A nanobody against a gammaproteobacterial glutaredoxin, swap by swap

The starting design was a nanobody that lay against a glutaredoxin from Gammaproteobacteria, using its framework face together with its CDR2 and CDR3 loops. Every structure here was modelled, and every binding outcome was predicted from those models rather than measured.

Target sequence: MTRVLMYTTGFCPYCSMAKRIFDDLGVLYDEVRIDLDPEKRREMTEISQRRTVPQVFVGDRHIGGCDDTQDALRSGQLKIWLEEIGIHV

Starting design: QWQLVESGGGLVQAGGSLRLSCTASGFTEDGKDTGWYRQTAGNEREWVAFIPRNGPPFYADSVKGRFTISRDNAKNTVYLQMNSLKPEDTAVYYCATFPGPYYDGDGYWGQGTPVTVSS

Numbering ran sequentially along each chain, without an antibody scheme. Binder Y37, R45, F98 and W109 surrounded target F11. Binder W47, F50 and F58 covered the target helix bearing P13, Y14 and M17, and binder D61 formed a salt bridge with target R20. In CDR3, Y102 reached target I34, R41 and R51 through V53, while D104 touched target D35. Between them, Y103 rested on target C12, P13 and Y14, its backbone hydrogen bonding to target T9 and the main chain of F11. Each variant was made from the incumbent, the best design so far.

The first variant carried Y103V and D104L, which were predicted to render the binder far less potent at binding. No reliable pose emerged. Losing the ring over target C12, P13 and Y14 was a plausible cause, though the two swaps could not be separated.

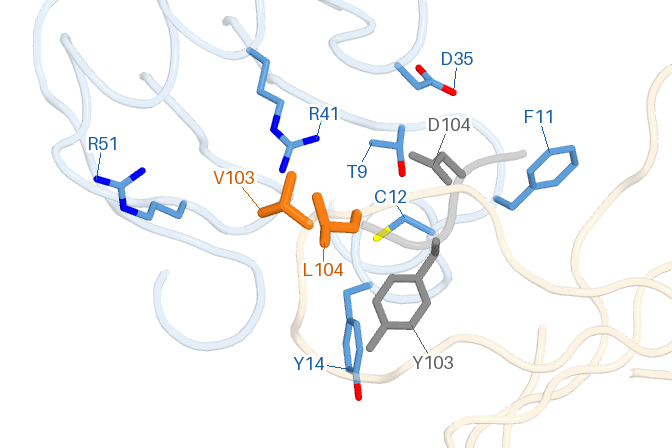
Y103V and D104L laid onto the earlier pose near target F11, Y14 and D35, with old side chains gray, new ones orange and target residues blue. Each close-up shows one of several predicted models, with close polar atoms joined by dashes; only those that persist from model to model count as bonds in the text.

Once F58Y and Y103H were introduced, the modelled interaction weakened greatly. The binder could not be placed with confidence. Both original rings had touched target P13 and Y14, and more polar replacements may have suited that patch poorly.

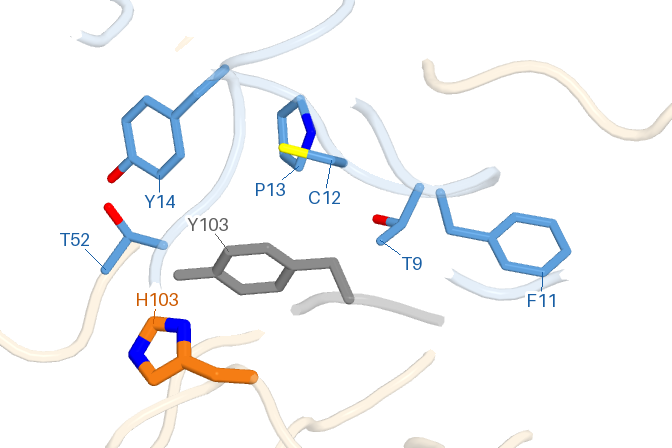
Y103H laid onto the earlier pose beside target C12, P13 and Y14.

The sequence containing P52A and F58L was predicted to bind more loosely. Binder position 52 only grazed target Y14 either way, while L58 kept target Y14 and M17 but lost P13. Binder W47 and D61 also stopped packing against target M17 and R20, respectively, suggesting a slacker fit along the helix.

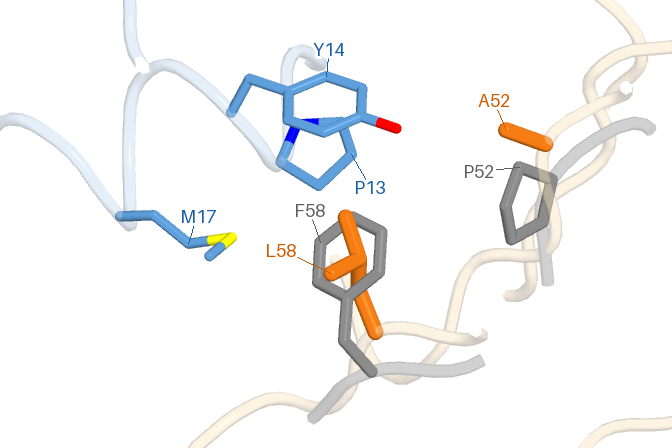
F58L and P52A with target P13, Y14 and M17.

Together, F58L, P101M and Y102L were expected to make the binder more potent, and this variant became the incumbent. Binder L102 kept the backbone hydrogen bond to target T9 and the packing against R41, T52 and V53, giving up I34, R51 and the hydrogen bond to R41. Binder L58 again lost target P13, and M101 made no lasting contact where proline had brushed target V53. A compact nonpolar residue at 102 apparently sufficed, but the contacts did not explain the gain or single out a swap.

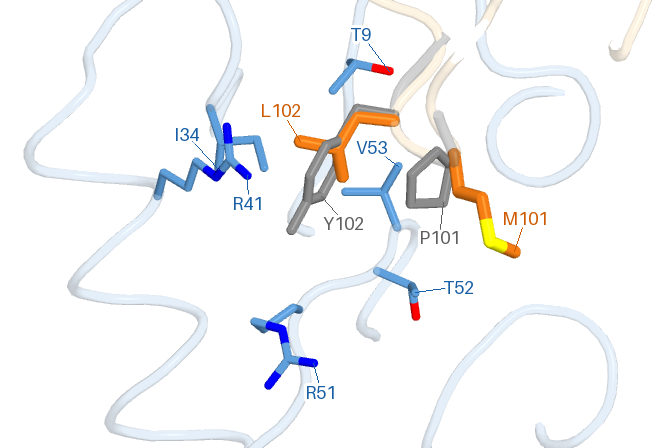
Y102L and P101M with target T9, R41, T52 and V53.

With F50Y, Y103V and D104E in place, the computed interaction weakened sharply. Binder Y50 still touched target P13, but the pose shifted. Binder V103 moved to target R51, T52 and V53, E104 formed salt bridges with target R41 and R51, and binder positions 102 and 103 lost their backbone hydrogen bonds. The new charge pairs seemed a poor substitute for that anchoring.

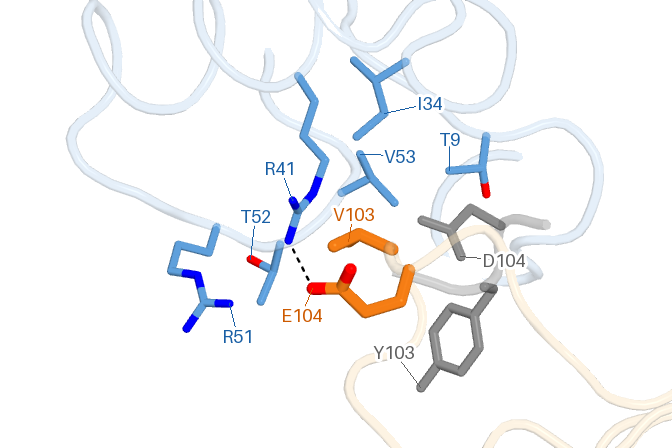
Y103V and D104E near target R41, R51 and V53, with the old binder laid onto the new pose.

The variant with F50Y, L102D and Y103H bound far more loosely in the predictions. It had no dependable pose from which to read contacts. All three swaps added polarity at packing positions, which may have made them costlier to bury.

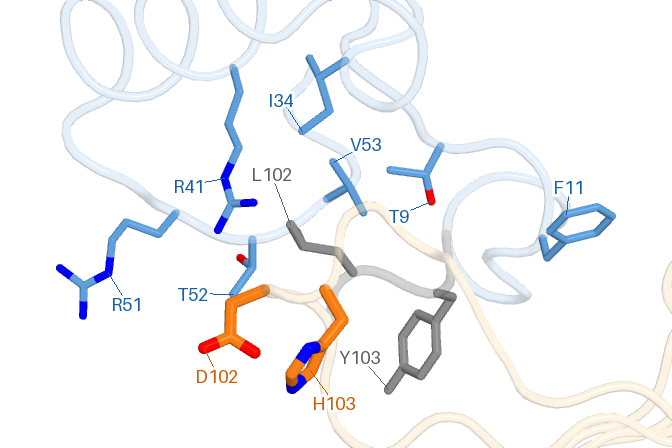
L102D and Y103H laid onto the earlier pose near target T9, F11 and R41.

F50W and L102I were predicted to leave the binder less potent than the incumbent. The larger W50 added packing and a hydrogen bond to target Y14, while I102 lost target V53. Binder Y103 also lost target P13 and its backbone bond to F11, so extra bulk or altered branching may have unsettled CDR3.

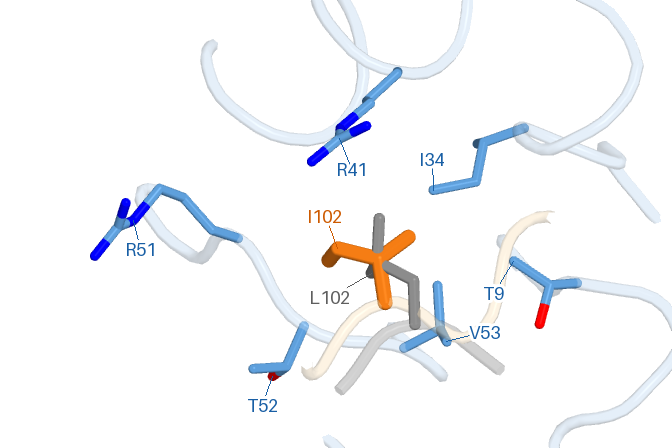
L102I with target T9, R41, T52 and V53.

Once P52E, L102I and Y103T were introduced, the predicted interaction became much weaker. Binder E52 gained a hydrogen bond to target Y14, but the pose changed, taking I102 to target C12 and T103 to target T52 and V53. Both CDR3 residues lost their backbone bonds, and binder F98 left target F11, as though the loop had slipped out of register.

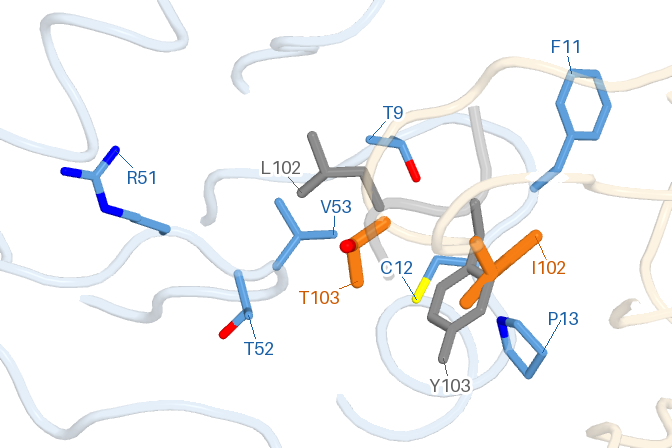
Y103T and L102I with target C12, T52 and V53.

The sequence containing P52N, F98I and Y103N was computed to bind much more loosely. Its placement was too uncertain to interpret. Two aromatic rings that had covered target F11 through Y14 were gone at once, probably removing too much packing surface.

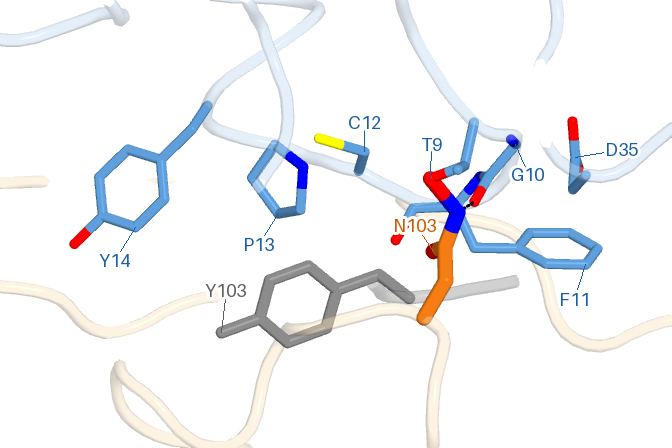
Y103N with target F11, C12, P13 and Y14.

D30S and Y103F were expected to lower the binder's potency. Binder position 30 made no steady contact in either form. F103 covered target F11 through Y14 but lost the backbone bond to F11, and binder D104 left target T9 and D35. The tyrosine hydroxyl may have helped position the loop, although an indirect effect of D30S remained possible.

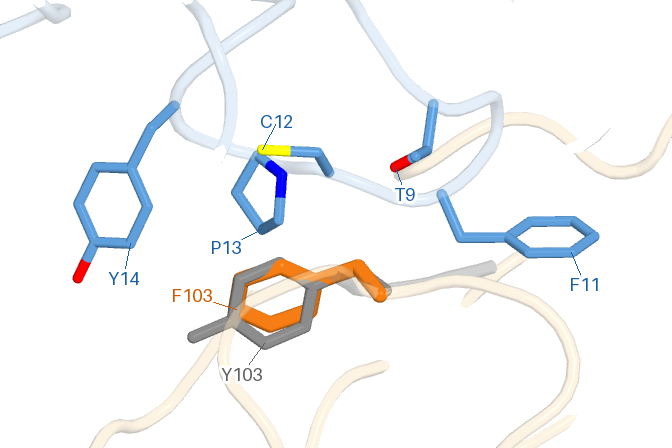
Y103F with target T9, F11, P13 and Y14.

When L102E and Y103F were introduced, the modelled interaction weakened greatly. Binder E102 kept its backbone bond to target T9 but lost the packing on R41, T52 and V53, and F103 again lacked the bond to target F11. New contacts, including a salt bridge from binder D104 to target R41, did not compensate. The steeper fall than in the previous variant suggested that glutamate replaced leucine poorly.

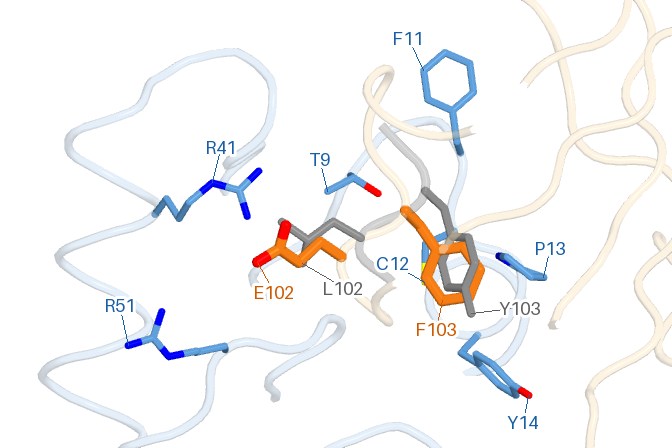
Y103F and L102E with target T9, F11 and R41.

The variant carrying F50M and L102S was predicted to bind far more loosely. No trustworthy pose was found. Small, polar serine may have been unable to cover target T52 and V53 as leucine had, though its effect was not isolated.

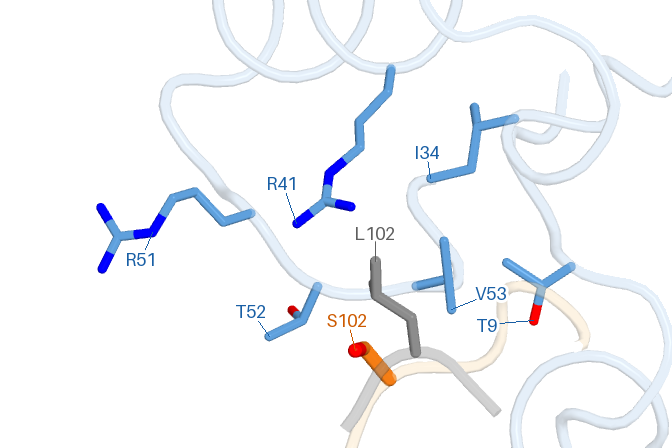
L102S laid onto the earlier pose near target R41, T52 and V53.

D33N, L102D and D104S rendered the binder less potent in the predictions. Binder position 33 stayed out of steady contact, and S104 only skimmed the target. Binder D102 kept its bond to target T9 and traded leucine's packing for a salt bridge with target R41. Even beside an arginine, nonpolar contact appeared more valuable than a complementary charge.

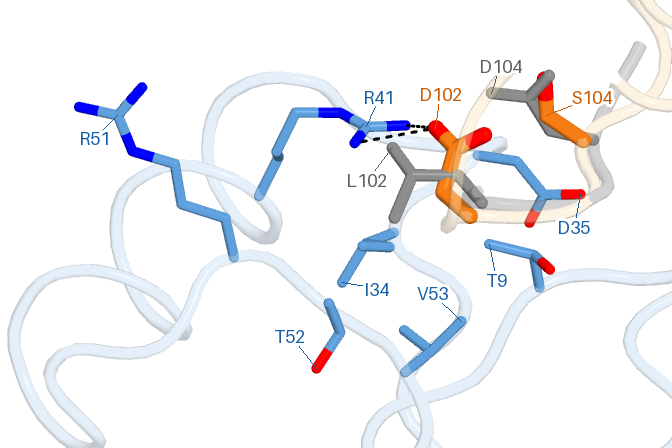
L102D and D104S with target T9, D35 and R41.

Once F50M, Y103A and D104R were introduced, the computed interaction weakened severely. The complex had no convincing arrangement. Alanine removed the ring at binder position 103, and arginine reversed a charge near both D35 and R41 of the target; either could have contributed.

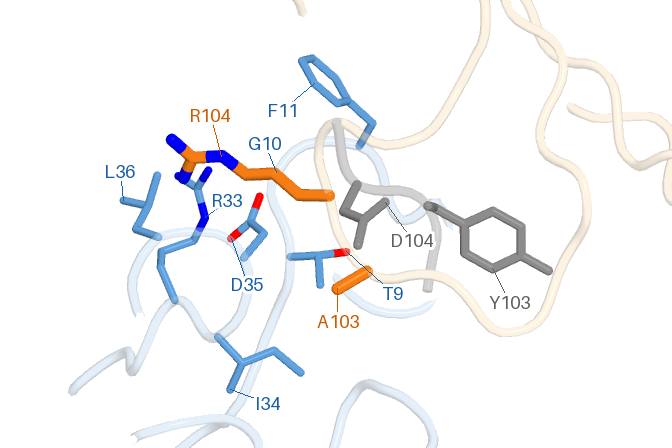
Y103A and D104R laid onto the earlier pose near target T9, F11 and D35.

The sequence containing F50W and P52L was expected to bind much more loosely. Binder W50 still rested on target P13, and L52 grazed target Y14 as proline had. These unchanged contacts did not account for so large a loss.

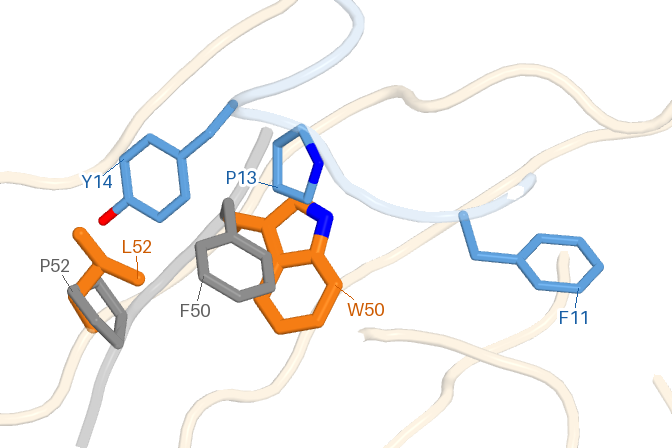
F50W and P52L with target F11, P13 and Y14.

L58I and L102V were predicted to make the binder less potent. Binder I58 exchanged target M17 for P13 while keeping Y14. Binder V102 retained target V53 and the bond to T9 but lost R41 and T52, and binder D104 left target D35 for a salt bridge with R41. Valine may have been too short to fill leucine's place.

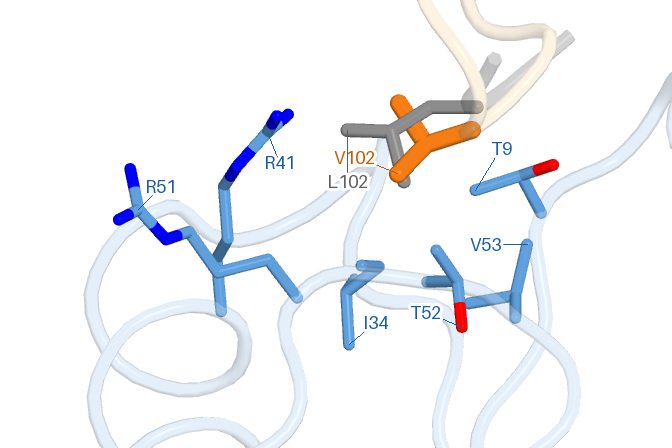
L102V with target R41, T52 and V53.

With N54S and L102E introduced, the modelled interaction became far weaker. No pose could be assigned reliably. Since binder N54 had made no lasting target contact, the charge at 102 was the likelier cause, in line with the earlier acidic swaps there.

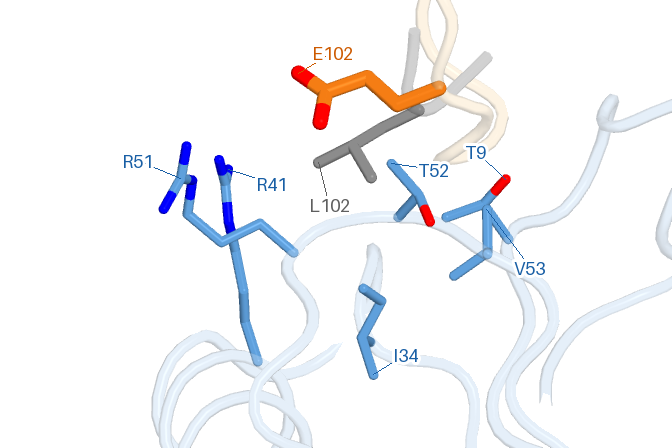
L102E laid onto the earlier pose near target R41, T52 and V53.

The sequence containing F50M and L58I was predicted to bind more tightly, and it became the incumbent. Binder M50 kept target P13, and I58 again moved from target M17 to P13 while holding Y14. Binder Y103 gained packing on target F11, while D104 left target T9 and D35. Flexible methionine and branched isoleucine may have fitted well together around the proline ring. Each had appeared in losing variants, but always alongside a change at binder position 102 or 103.

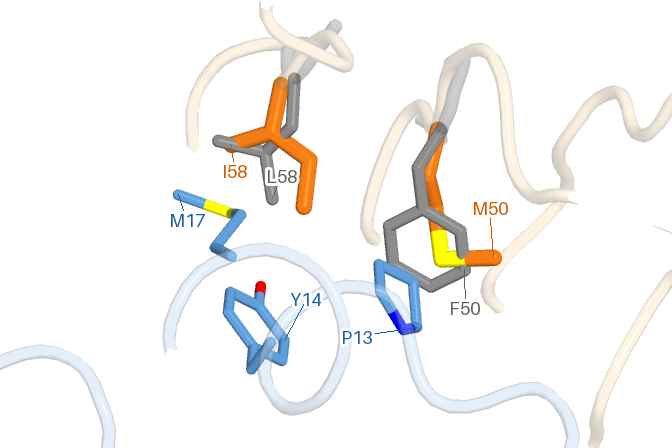
L58I and F50M with target P13, Y14 and M17.

M50F and Y103F were computed to render the binder less potent than this incumbent. Binder F50 still touched target P13, and I58 gained target M17, but F103 once more lacked the backbone bond to target F11. That recurring loss argued for tyrosine, although the reversion at 50 may have shared the blame.

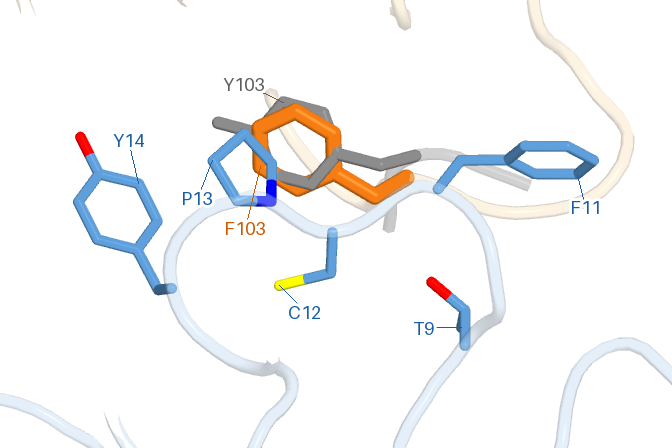
Y103F with target T9, F11, C12 and Y14.

The best design overall was the one produced by F50M and L58I, which differed from the start by F50M, F58I, P101M and Y102L. Its predicted binding was far better than that of the starting design, and its interface was modelled with moderate confidence.

Final design: QWQLVESGGGLVQAGGSLRLSCTASGFTEDGKDTGWYRQTAGNEREWVAMIPRNGPPIYADSVKGRFTISRDNAKNTVYLQMNSLKPEDTAVYYCATFPGMLYDGDGYWGQGTPVTVSS

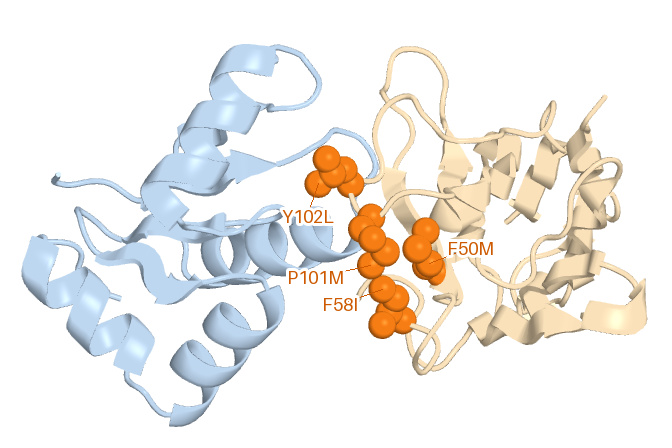
The final complex, with the target pale blue, the binder pale orange and side chains that differ from the start as orange spheres.

The predictions favored a binder whose CDR3 backbone stayed hydrogen bonded to target T9 and F11, with tyrosine at 103 lying across target F11 through Y14 and leucine at 102 against target R41, T52 and V53. Around target P13 and Y14, they favored medium-sized nonpolar side chains, with binder M50 and I58 doing best as a pair. The rest of the interface came from binder aromatics Y37, F98 and W109 on target F11, W47 on the target helix, and D61 paired with target R20, although only F98 among these was ever varied.

The changes to avoid, judged from swaps that always came in combination, were any replacement of binder Y103, even by phenylalanine; acidic, small polar or beta-branched residues at 102; and tryptophan or tyrosine at 50. In these models, extra salt bridges and side-chain hydrogen bonds did not make up for lost packing and backbone anchoring in CDR3.